# A nanobody against an S1 RNA-binding domain

The starting design was a 112-residue nanobody that lay across several strands and adjoining loops of an S1 RNA-binding domain-containing protein from Vulcanisaeta.

Target sequence: MMSKREEKVDDIKKNVLTVRVARKELPDIGELVIGTVYRILEHGAYVLLDEYGGLEAYAPINEVVQSWFHDIKDYLRPGQKTVFRVIRVDARRKLVDVSFRKVREEEKKKKS

Starting nanobody: EVQLVESGGGLVQAGGSLRLSCVASGITLSDDLLAWYRQPPGNERDWVATIRGKVPVYADSVKGRFTVSRDNAKNTLYLQMNSLEPEDTATYYCWDSSNDIWGQGTLVTVSS

Modelled complex:
Amino acid sequence: MMSKREEKVDDIKKNVLTVRVARKELPDIGELVIGTVYRILEHGAYVLLDEYGGLEAYAPINEVVQSWFHDIKDYLRPGQKTVFRVIRVDARRKLVDVSFRKVREEEKKKKS
Amino acid sequence: EVQLVESGGGLVQAGGSLRLSCVASGITLSDDLLAWYRQPPGNERDWVATIRGKVPVYADSVKGRFTVSRDNAKNTLYLQMNSLEPEDTATYYCWDSSNDIWGQGTLVTVSS
């Protein structure tokens, strides 16, 4: 039986998949992207990249908080749409990693 | 039948080493996020390490002592544990993010 957390994740995925078609298959390293947080884990967060057809990306905990003593849930919430910076692209595996904390407030405003 | 099976646990003295294996059957281990967790007796399950593609991330308590790796040909995730301490005593579980399944666990006991 699915948990309430799993139901919320499915709803978030559904919403992101209605956004516009991606400009290219994968983003570039260093690119600022709009992402919707859909799953929070102890070690990171999954986000869907709105500009990339809901492409799944991952924000490791060290890229959300400066200290791993901090709870990631204090910084990101499921359903939250915000700006991330792409920090890794593995084209063979189609894996994208992003950073929440490596985005300056000026960059966040400009990208929004 | 879809399952993850951990093995390699046992009794070891402090300072010793163990290698845990997590073998998947009925599915292919995710190219996405794979993780090791542990549950110390009477405590909550804690994250230990993740591997995403070729990139590992470790909890601070195990960094420098534990190494996560995978062997795709054997459909197996590994955890090499060195310099074991009594505080490492726990049941160790593997988790596959894409399939959202957990293993049954393998007990590691580190005696002083």

Numbering runs sequentially along each chain and follows no antibody scheme. Every structure and every effect on binding came from computation, not measurement.

In the binder's CDR1, L33 rested against target H43, Y46 and Y58, and D32 hydrogen-bonded to the same Y46. Binder Y37, W47 and T50 also gathered around target H43. From CDR2, R52 formed a salt bridge with target D97 and V55 leaned on target R88, while W95 of CDR3 met target L41.

## Around target H43 and R93

The first mutant combined T50P in CDR2 with S98K in CDR3 and was predicted to be strongly beneficial. Proline sat against target H43 as threonine had, and neither serine nor lysine at position 98 held a steady contact. Elsewhere, binder D31 gained a salt bridge with target R93. Proline may have stiffened CDR2 in a useful shape, but the gain could not be assigned to either change alone. Both were carried forward.

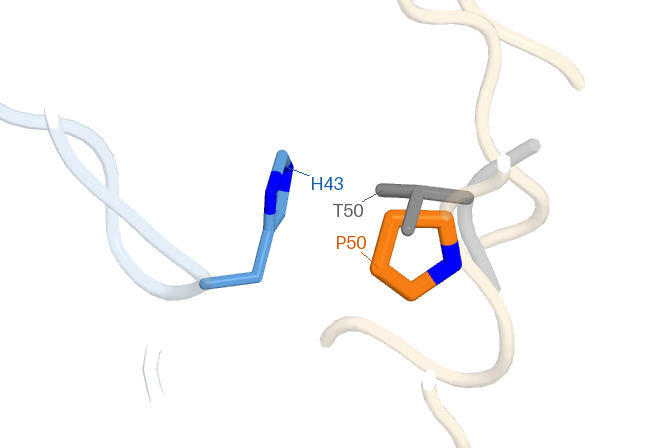
T50P beside target H43, with the old side chain in gray, the new one in orange and the target in blue. Dashes in these pictures mark polar contacts in a single prediction; the text goes by what most predictions agree on, which may be fewer bonds.

L33A, in CDR1, was expected to hurt badly relative to the best design so far. Leucine had touched the rings of target H43, Y46 and Y58, and with alanine the nanobody could not be placed reliably. A methyl group was probably too small to span that aromatic patch.

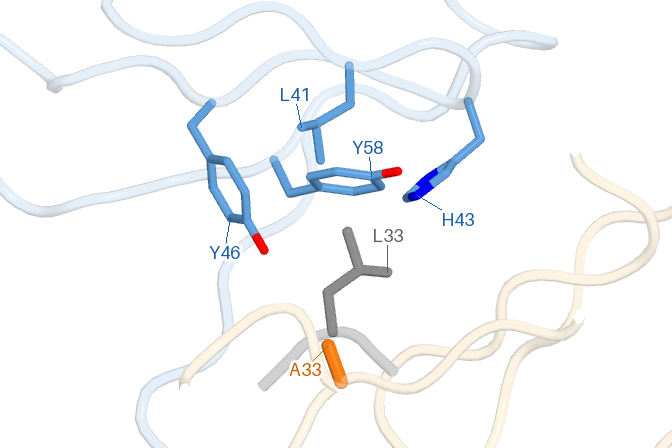
L33A with target L41, H43, Y46 and Y58.

Pairing D31R in CDR1 with Y58R in CDR2 was predicted to be strongly deleterious. The salt bridge from binder D31 to target R93 gave way to a positive charge near target R92 and R93, and binder D32 lost its hold on target Y46. The binder's new R58 touched target N62, where tyrosine had made no lasting contact. Repulsion at position 31 was a plausible cause, although the two changes were not separated.

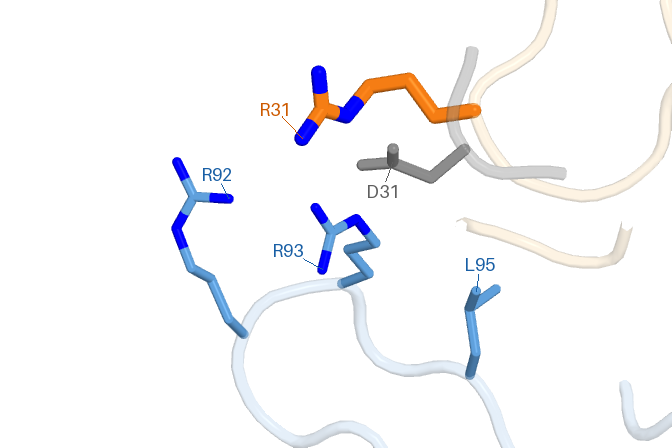
D31R near target R92, R93 and L95.

## CDR1 and CDR2 beside target Y58

The CDR2 change R52E was expected to hurt greatly. Arginine had lain against target Y58 and L95, hydrogen-bonded to the backbone of target V96 and paired with target D97. The mutant yielded no dependable model of the complex. Glutamate is shorter, cannot donate that hydrogen bond from its side chain, and would bring negative charge toward an aspartate.

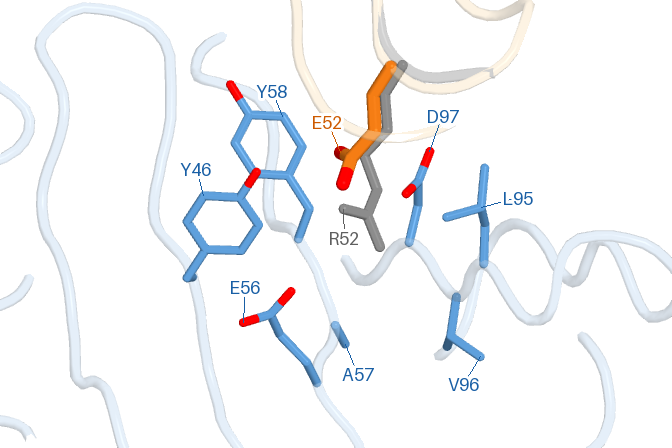
R52E laid onto the earlier design's pose, with target Y58, L95, V96 and D97.

A mutant with two CDR1 tryptophans, D31W and L33W, was predicted to be highly deleterious. It gave up both the acidic partner of target R93 and the leucine on the aromatic patch, and its position on the target was uncertain. Lost charge pairing, excess bulk or both could have been responsible.

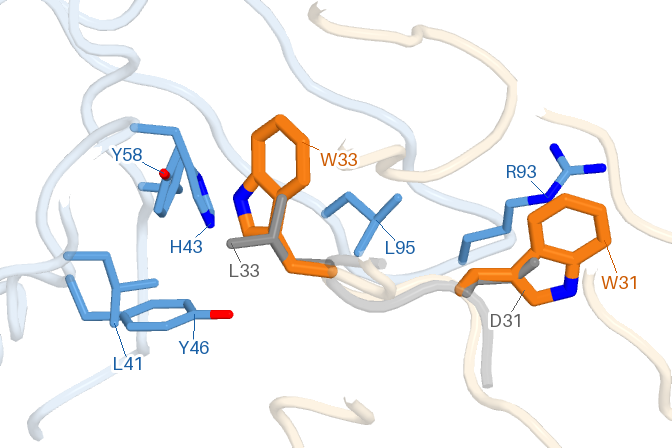
L33W and D31W with target H43, Y46, Y58 and R93.

V55L and V57M, made together in CDR2, were expected to hurt, though less severely. Leucine touched target R88 just as valine had. Methionine reached target H43 and I61, whereas binder V57 had only grazed target P60, I61 and N62. Binder S97 and D100 also picked up polar interactions with target R39. These added contacts did not explain the decline, and neither change was kept.

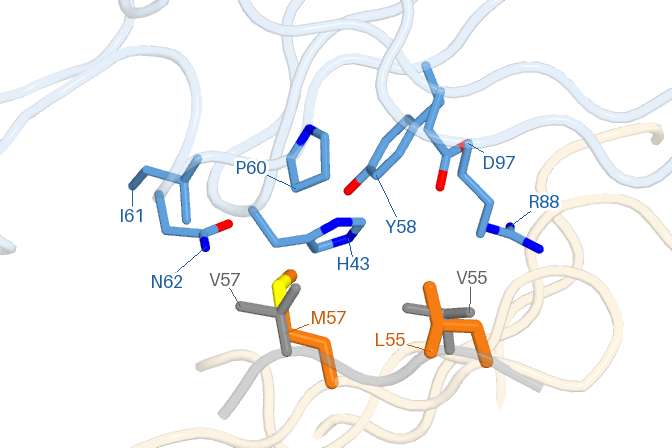
V57M and V55L with target H43, P60, I61, N62 and R88.

## Facing target D97 and Y46

Combining R52T in CDR2 with S97L in CDR3 was predicted to be strongly deleterious. The changes removed arginine's salt bridge to target D97 and serine's hydrogen bond to target Y46, and no reliable arrangement emerged. The missing arginine was the likelier cause, given R52E, but the effect of the leucine remained unknown.

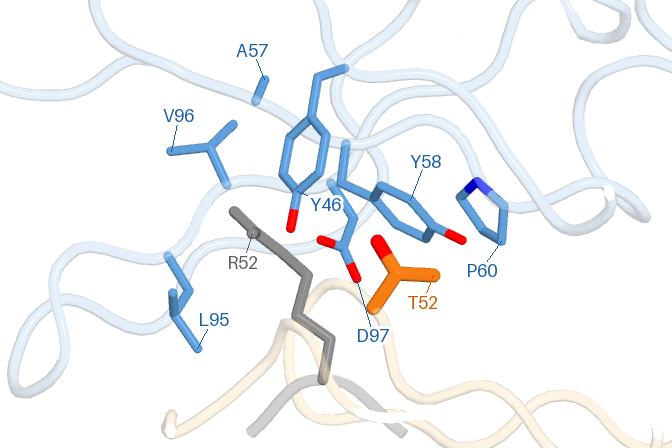
R52T superimposed on the earlier design's pose, near target Y58, L95, V96 and D97.

R52K, which preserved the binder's positive charge, was expected to hurt badly. The nanobody again lacked a well-defined placement, so charge alone appeared insufficient. Arginine's flat guanidinium group can donate hydrogen bonds in several directions, and lysine's single amine may have been unable to serve target D97 and the V96 backbone at once.

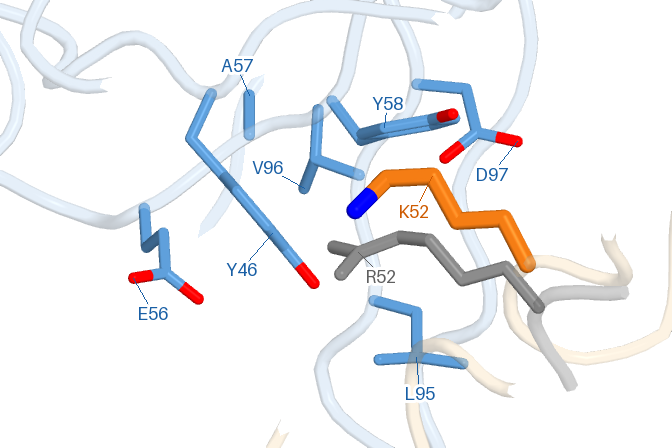
R52K laid onto the earlier design's pose, with target Y58, L95, V96 and D97.

In CDR3, S97G was predicted to be neutral. Serine's hydrogen bond to target Y46 disappeared, while the glycine backbone bonded to target R39 and binder W95 gained contact with target H43. Either these contacts compensated or the hydroxyl had contributed little. The best design so far kept its serine.

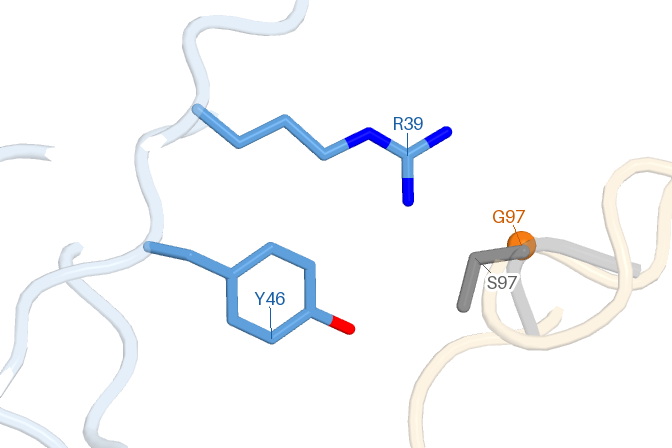
S97G with target R39 and Y46.

The prediction for R52V, in CDR2, was strongly deleterious. No trustworthy complex was obtained. Valine offered a hydrophobic surface, but it probably lacked the reach to cover target Y58 and L95, and it had no polar group to replace arginine's bonds.

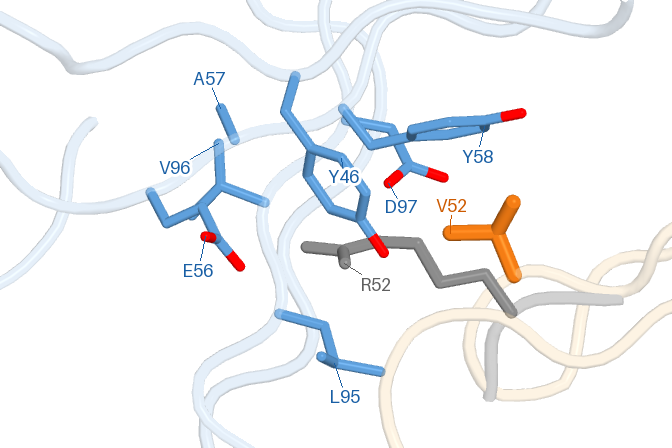
R52V placed on the earlier design's pose, near target Y58, L95, V96 and D97.

## The aromatic patch and target E56

L33F, in CDR1, was expected to hurt severely. Phenylalanine might seem a natural partner for target H43, Y46 and Y58, yet the mutant could not be positioned with confidence. Taken with L33A, this suggested that the patch favored leucine's size and branched shape over hydrophobicity as such.

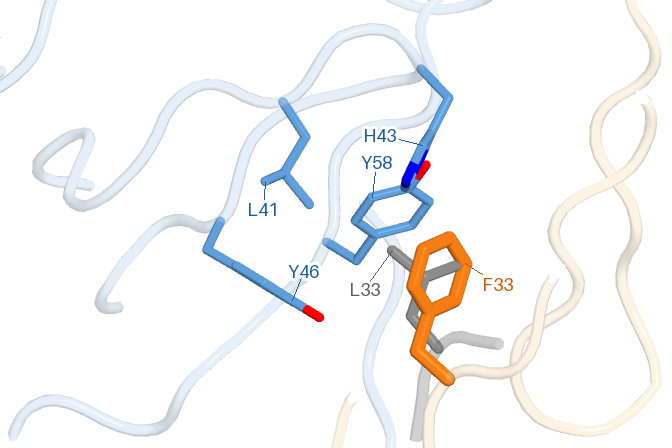
L33F among target L41, H43, Y46 and Y58.

The CDR3 change S97V was predicted to be beneficial. Valine gave up serine's hydrogen bond and only brushed target R39, L41 and Y46. The new contacts arose elsewhere: binder K98 formed a salt bridge with target E56, and binder D32 met target L95. A beta-branched residue restricts the backbone, so valine may have helped orient the neighboring lysine. S97V joined the best design so far.

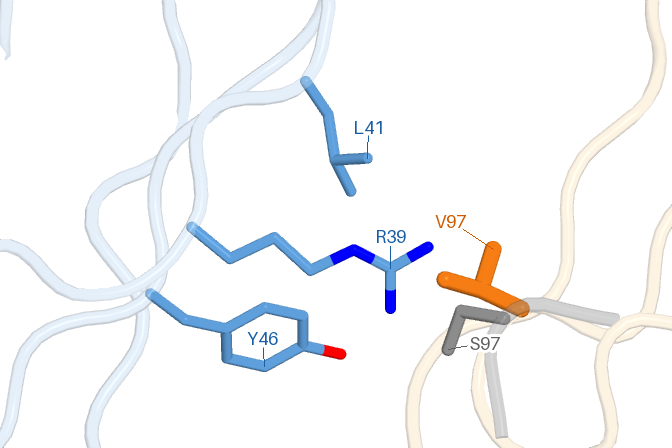
S97V beside target R39, L41 and Y46.

At the adjacent binder position, K98T was expected to hurt greatly. The salt bridge with target E56 vanished, and threonine merely skimmed target Y46. Binder D32 also lost its contacts with that tyrosine, and binder W95 came away from target L41. The long, positive lysine thus seemed to steady a wider stretch of the interface, and it was retained.

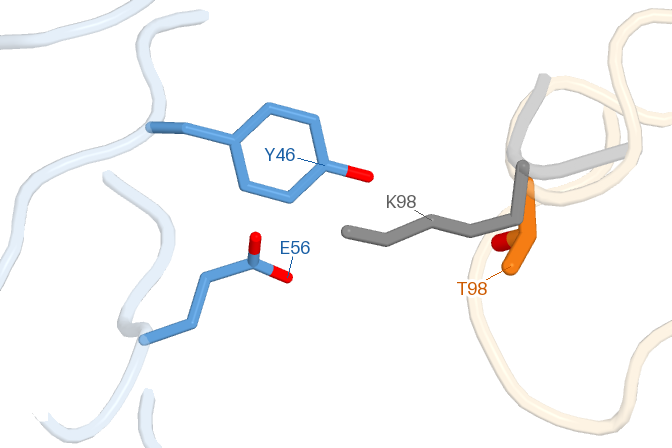
K98T with target Y46 and E56.

## Across the strands, from target R88 to Y46

V55W, in CDR2, was expected to help. Valine had touched only target R88, whereas tryptophan spread over target R88, V89, D90, L95 and D97. The broad indole ring probably suited this strand surface, where even charged side chains offer nonpolar stems to lie against. Although binder D32 lost its contact with target L95, the change was carried forward.

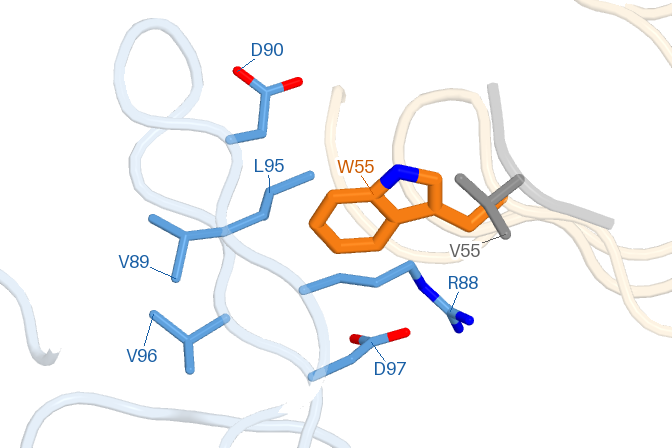
V55W with target R88, V89, D90, L95, V96 and D97.

Together, R52V in CDR2 and K98H in CDR3 were predicted to be highly deleterious. The mutant lacked both the arginine that paired with target D97 and the lysine that lay on target Y46 and paired with E56, and its binding geometry was unresolved. R52V had already been damaging alone in an earlier design, so this said little about histidine.

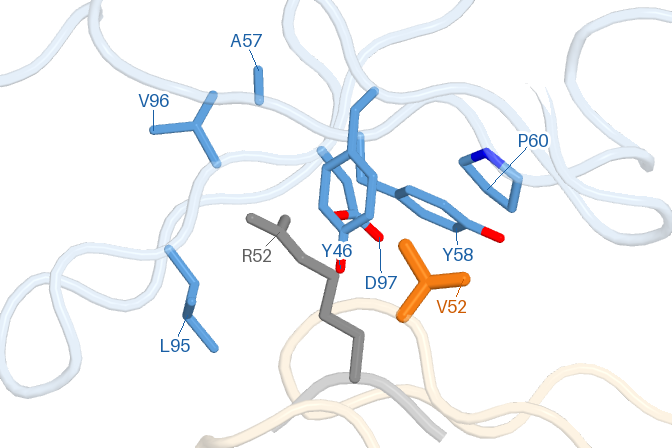
R52V overlaid on the earlier design's pose, with target Y58, L95, V96 and D97.

L33F, made this time in the binder carrying V97 and W55, was expected to hurt badly. Here phenylalanine did settle against target H43, Y46 and Y58, the same partners as leucine. However, binder D32 lost its hydrogen bond and packing with target Y46, and binder Y37 lost its hydrogen bond to target H43. The larger ring apparently fitted only at its neighbors' expense.

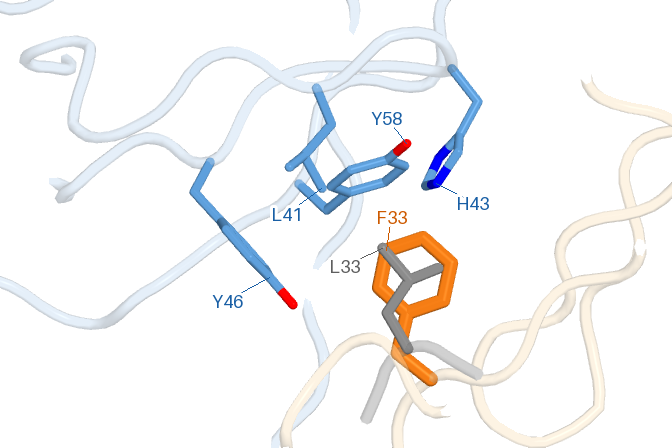
L33F with target L41, H43, Y46 and Y58.

## The interface as a whole

The best design overall carried T50P, V55W, S97V and S98K. It was predicted to be far better than the starting nanobody, and its interface was modelled with confidence.

Final nanobody: EVQLVESGGGLVQAGGSLRLSCVASGITLSDDLLAWYRQPPGNERDWVAPIRGKWPVYADSVKGRFTVSRDNAKNTLYLQMNSLEPEDTATYYCWDVKNDIWGQGTLVTVSS

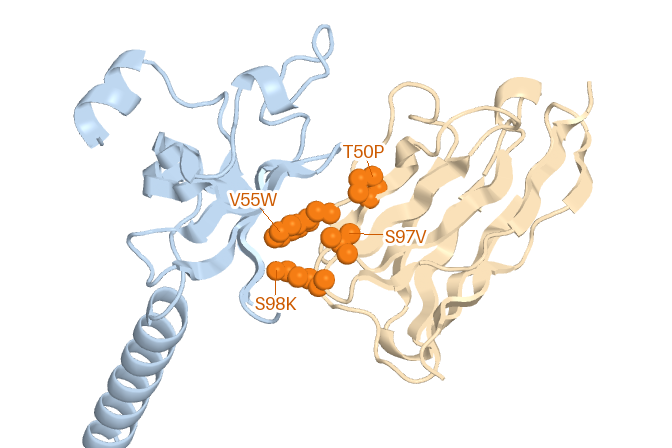
The final complex, with the target in pale blue, the binder in pale orange and the side chains that differ from the start as orange spheres.

The predictions favored a binder built around R52 and L33. Arginine joined packing, a backbone hydrogen bond and a salt bridge to target D97 in one side chain. Leucine covered target H43, Y46 and Y58 while leaving room for the hydrogen bonds of binder D32 and Y37. Around this core, they favored lysine at 98 facing target E56, tryptophan at 55 on the strand surface, and valine at 97. Proline at 50 and aspartate at 31 belonged to the favored design too, though each was tested only alongside another change.

The changes to avoid, on these predictions, were replacing binder R52, even with lysine, making position 33 much smaller or aromatic, shortening K98 to threonine, and probably placing more positive charge near target R92 and R93. Extra contacts did not guarantee a predicted gain: an aromatic ring helped at position 55, where it found more surface to cover, and hurt at position 33, where neighboring hydrogen bonds were lost.